A binder for this site on the putative pre-16S rRNA nuclease of Novosphingobium aromaticivorans faces a mixed surface of helix, strand and loop. It has to cover nonpolar side chains while compensating any polar groups it takes away from water. All structures here are predicted, and every effect on binding is a computed judgment of the modelled interface, not a measurement.

Target sequence: MITQSALEMRDALAEGGSLIGLDTGTKTIGVALCDREWRFATAGTTIRRTKFAADKAQIRAIVAERGVKGIVIGLPLNMDGSESPRSQGARAMARNLEDLGLPILLWDERWTTQAAERAMIEQDFSRAKRAERIDSHAAALILQGAIDALAGSAF

Starting minibinder, 69 residues: MSEEAEFLAETLLINFLYYWKRFKNDKEFQEMFEEFMELVKSGKFTDKNYKKFLKKLEKFLKKLRRRRR

A model of the two together, with the target as the first chain:
Amino acid sequence: MITQSALEMRDALAEGGSLIGLDTGTKTIGVALCDREWRFATAGTTIRRTKFAADKAQIRAIVAERGVKGIVIGLPLNMDGSESPRSQGARAMARNLEDLGLPILLWDERWTTQAAERAMIEQDFSRAKRAERIDSHAAALILQGAIDALAGSAF
Amino acid sequence: MSEEAEFLAETLLINFLYYWKRFKNDKEFQEMFEEFMELVKSGKFTDKNYKKFLKKLEKFLKKLRRRRR
């Protein structure tokens, strides 16, 4: 199941379970994970993309190792709601991951401050270290927004 | 500071920044964040600190969610 509805996603997940969050790019996939109670998202690894089968195998391994119950993929639409090349890539990633048998939530990034927060994170860490982890941090912001909505704990 | 501790500090910073917009003027939040940043800047941040601050942040958020109207 692929949905943009947090309500449908919550119904598919029953009462929780760890989720994997993905920030899809052309060269990388940022990965984040959350606890089973949907309290906090945590930055994970960054996958360097090669071929779909290899990218998918890395995601499948994480899903199996961590007992992941659902997938959240950031959906970076243009602010007017139209598709962008990145949002089309996110939808393609969702279709490619569908046979993992987990519910997939495409999380609309327009209605959050995640772009501004991502820029602030990049500025803070560019002084200390080059940002090989930037994509996993972005994935964590995406996943945190989603799990707050799923848990009904958004402020 | 080890590479693992650095990664965990970066992760926790994301959690603080996610809530920053809402709570940047809250004194308890400010004190928690400043204590965290002092450990990071001094190179003393550890995986034990990570768990402690995540728990502190969880308790803070839970308290404010109960006051939400």

Each mutant is made from the best design so far, the incumbent. Changes are always in the binder, and target residues are labelled as such.

## Mutant 1

In models of the complex, the E6→I, Y18→H mutant binds less favorably than the starting design. Both changes lie in helix 1. Neither design can be placed reliably on the target, so contacts cannot explain the loss.

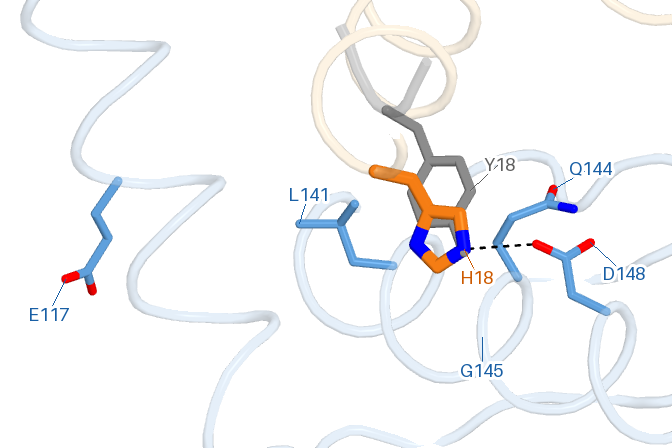
Y18→H near target L141, Q144 and D148, with the old side chain gray, the new one orange and target residues blue. Only one of the repeated predictions is pictured each time, with dashes for its possible hydrogen bonds; the description keeps to bonds found in a majority of the models.

## Mutant 2

With E3→Y, predicted binding goes down. An acid near the start of helix 1 becomes an aromatic, but the binding mode remains unresolved and the cause is unclear.

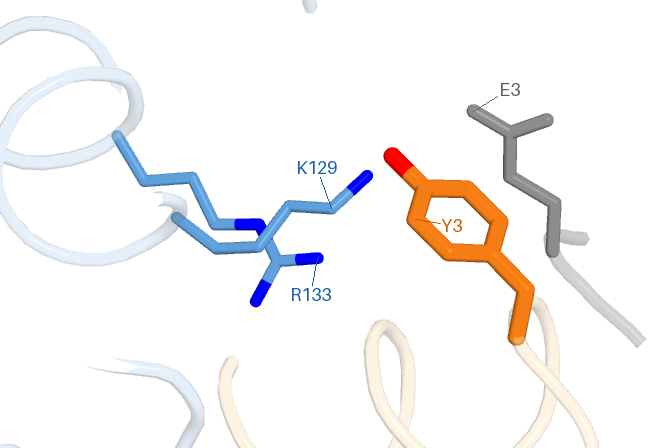
E3→Y with target K129 and R133.

## Mutant 3

Next is F7→Y, which is predicted to bind slightly more strongly than the incumbent. The previously unplaced binder now has a credible pose, with Y7 in helix 1 hydrogen-bonding to the backbone of target A43. Tyrosine adds only a hydroxyl, which may help locate the helix against the target strand. The change is kept.

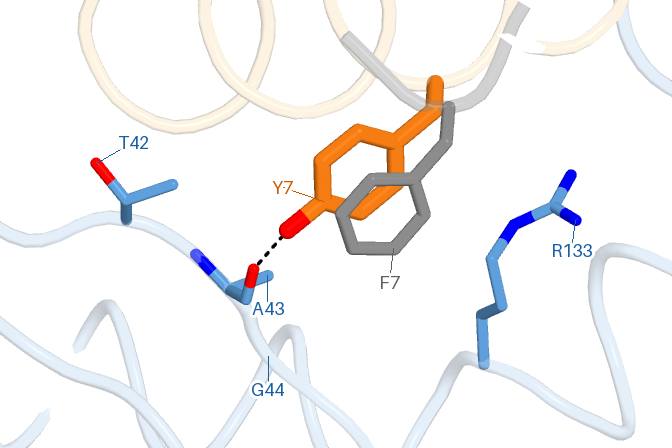
F7→Y with target T42, A43, G44 and R133.

## Mutant 4

The mutant combining E10→W, L17→E, Y18→L and F23→L is judged worse than the incumbent in predicted binding. Before these helix 1 changes, E10 forms a salt bridge with target R133, Y18 lies against target L141, Q144 and G145, and F23 meets target F155, while L17 only grazes the surface. Afterward the pose is uncertain. Losing the charge pair or the aromatic packing could be responsible.

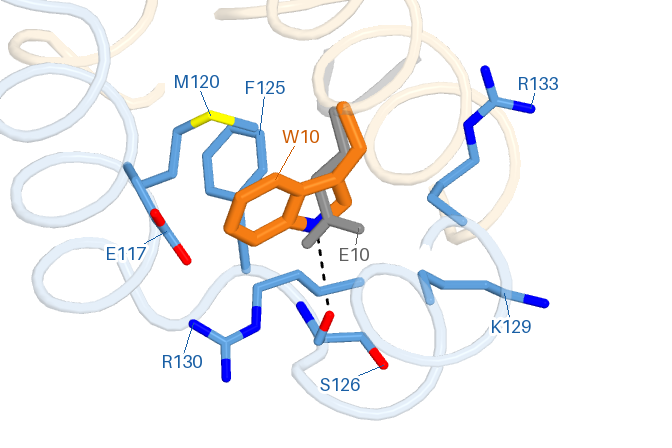
E10→W with target F125, K129 and R133, the old binder laid onto the new pose.

## Mutant 5

Y18→H alone seems, in the model, to bind less strongly than the incumbent. Tyrosine covers target L141, Q144 and G145, whereas histidine leaves the binder without a dependable placement. The smaller, more polar ring probably covers this helical patch less well.

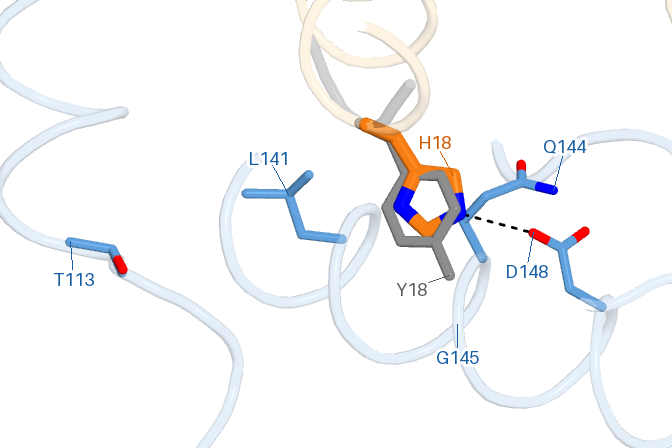
Y18→H with target L141, Q144, G145 and D148.

## Mutant 6

The computed read on Y18→Q, M37→N, R65→Y and R69→I is a probable loss in affinity. In the incumbent, R65 in helix 3 pairs with target D148 and hydrogen-bonds to the backbone of target S153, while M37 and R69 have no lasting target partners. The mutant has no clear pose. Removing the R65 charge and the Y18 ring are both plausible causes.

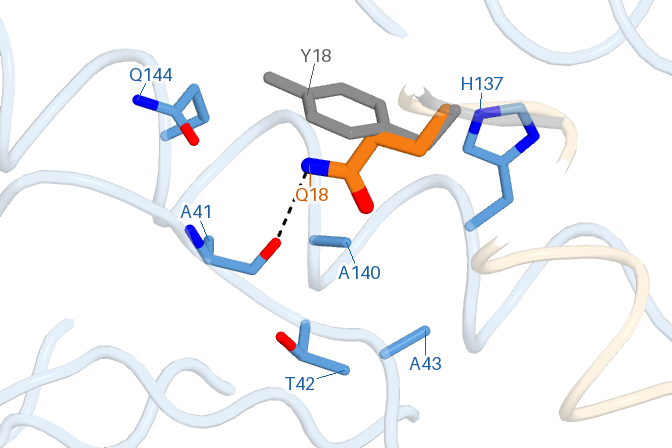
Y18→Q with target H137, A140 and Q144, the old binder superimposed on the new pose.

## Mutant 7

In the modelled complex, R68→L binds about as favorably as the incumbent. R68, at the end of helix 3, hydrogen-bonds to the backbone of target A154 and rests on target F155. Leucine makes the pose uncertain, yet the tie suggests that the arginine adds little. The change is not kept.

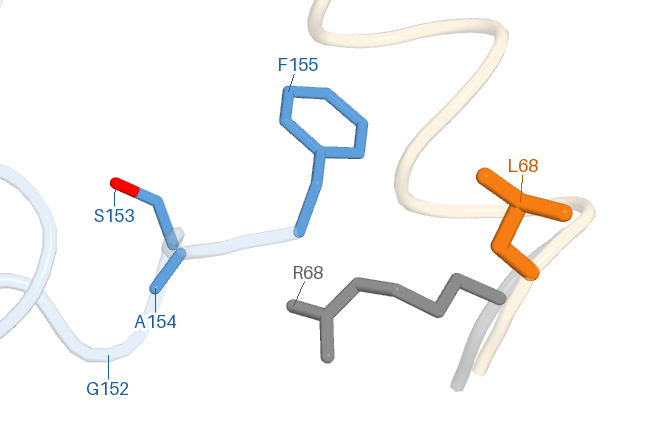
R68→L with target A154 and F155.

## Mutant 8

With L54→Y, expected binding drops. L54 in helix 3 sits against target F40, and the mutant no longer docks convincingly. A bulkier ring with a polar tip may fit this nonpolar contact poorly.

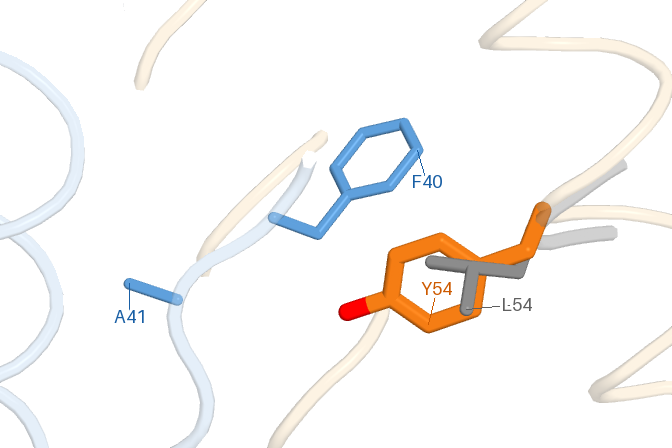
L54→Y with target F40 and A41.

## Mutant 9

T11→N gives a binder predicted to hold more strongly than the incumbent. Threonine in helix 1 touches target T42. Asparagine keeps that contact, reaches target A43 and hydrogen-bonds to its backbone, so the longer amide side chain appears to suit the strand. Binder A9 and L17 also gain contacts with target F125 and I121, respectively. The change is carried forward.

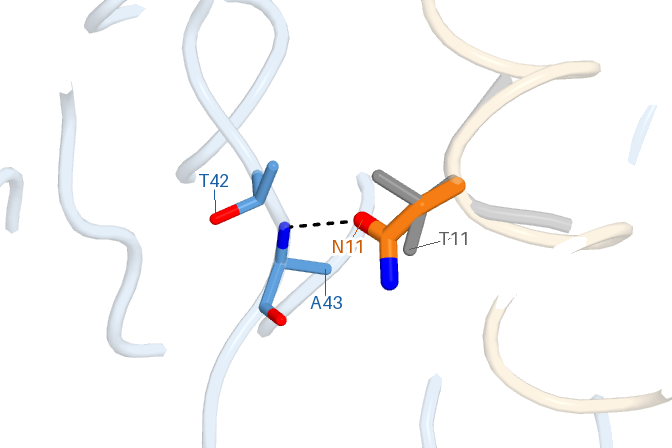
T11→N with target T42 and A43.

## Mutant 10

Set against the incumbent, N15→L is judged about equivalent in predicted binding. This helix 1 position stays on target F40 but trades a hydrogen bond to the backbone of target A41 for packing against target Q144. Other contacts come and go, and the effects may cancel. N15 stays.

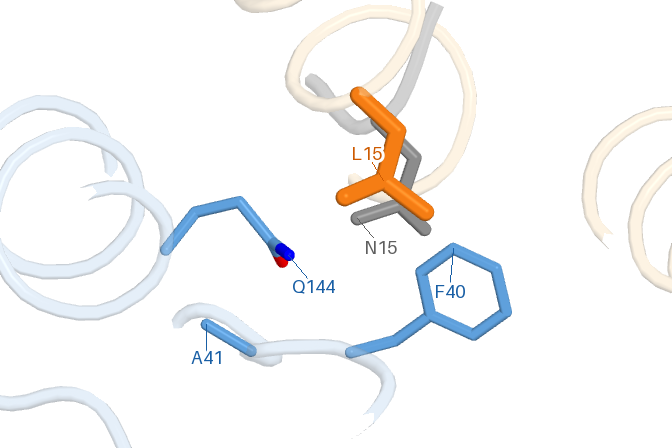
N15→L with target F40, A41 and Q144.

## Mutant 11

The K21→R, L61→F mutant appears in prediction to bind far less strongly than the incumbent. K21 in helix 1 only brushes target Q114, but L61 in helix 3 contacts both target F40 and F155. The mutant cannot be placed with confidence. Crowding by a third ring is a reasonable guess, though neither change is tested alone.

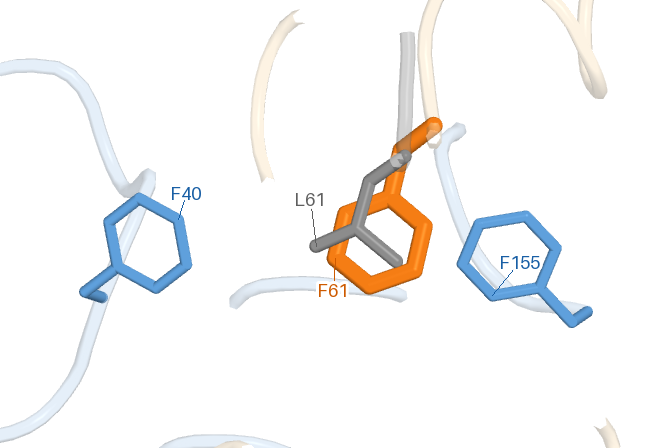
L61→F with target F40 and F155.

## Mutant 12

For L17→I with M32→I, the computed read is a probable slight gain in affinity. Position 17 keeps target I121 and exchanges target M120 for R118, while position 32 in helix 2 has no persistent target contact either way. These contacts do not clearly explain the gain. Both changes are kept.

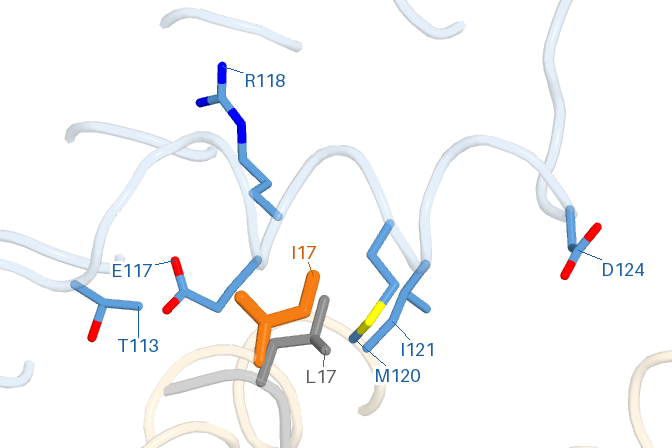
L17→I with target R118, M120 and I121.

## Mutant 13

In models of the complex, the mutant with R22→K, M37→N, E58→D and L64→Q binds more favorably than the incumbent. Positions 22 and 64 still touch target F155, and 37 remains without a steady partner. The shorter acid at 58 in helix 3 retains its salt bridge with target R39 and its packing against target F40. Binder I17 shifts from target I121 to M120. Such similar contacts leave the gain unexplained, and all four changes go forward.

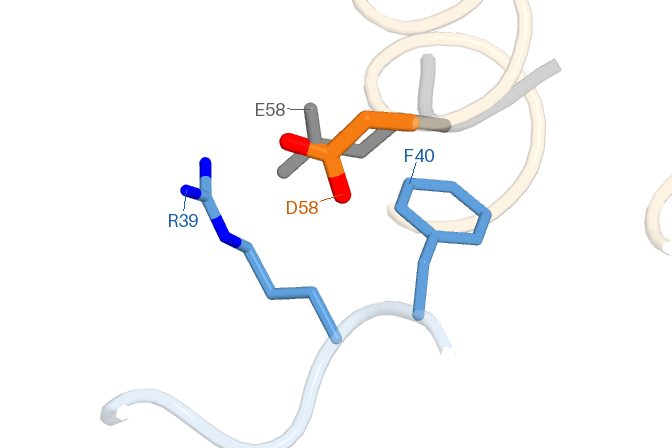
E58→D with target R39 and F40.

## Mutant 14

With Y7→L, I14→H, W20→S and R68→F, predicted binding falls. Positions 7 and 68 lose their hydrogen bonds to the target backbone, and position 20 loses a marginal contact. I14 in helix 1 nestles against target H137, A140 and L141, whereas histidine hydrogen-bonds to target H137 but gives up A140. The new polar contacts, including salt bridges from binder E6 and E10 to target R130, apparently do not make up for the combined losses.

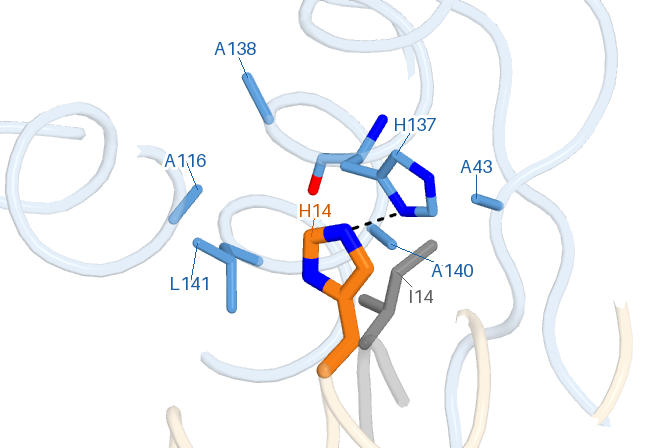
I14→H with target H137, A140 and L141.

## Mutant 15

Y18→H, evaluated on the current incumbent, is again predicted to bind more weakly. This time a pose holds: histidine keeps target Q144 and hydrogen-bonds to target D148, but loses target L141 and G145. Tyrosine's broader coverage seems to be worth more than the added bond.

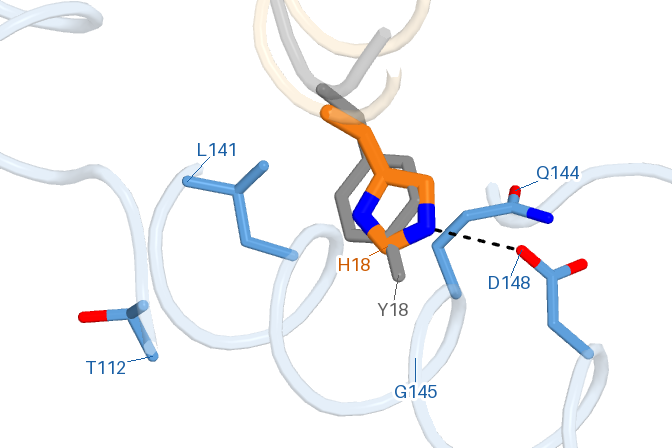
Y18→H with target L141, Q144, G145 and D148.

## The resulting design

The best design is mutant 13, which carries F7→Y, T11→N, L17→I, R22→K, M32→I, M37→N, E58→D and L64→Q. It is predicted to bind far better than the start, with moderate confidence in the interface.

Final sequence: MSEEAEYLAENLLINFIYYWKKFKNDKEFQEIFEEFNELVKSGKFTDKNYKKFLKKLDKFLKKQRRRRR

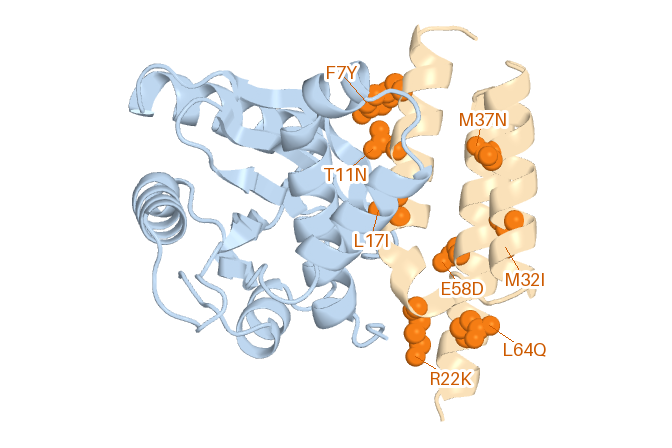
The final complex, with the target pale blue, the binder pale orange and side chains that differ from the start as orange spheres.

## What the target wants

Along binder helix 1, the predictions favor Y7 and N11, whose polar side chains can reach the backbone of target A43, and tyrosine at 18 over target L141, Q144 and G145. Single changes support all three. In the final model, aliphatic I14 and I17 add packing against the target's helices, while position 15 appears to tolerate either asparagine or leucine.

On helix 3, the models place leucines 54, 57 and 61 against target F40, with binder L61, Y19 and F23 among the residues around target F155. Complementary charges complete the interface: binder E6, E10, D58 and R65 pair with target K129, R133, R39 and D148, respectively, although none of these pairs is tested alone.

The predictions argue against histidine at 18, tyrosine at 54 and, less certainly, phenylalanine at 61. They also caution against giving up existing packing just to add a hydrogen bond.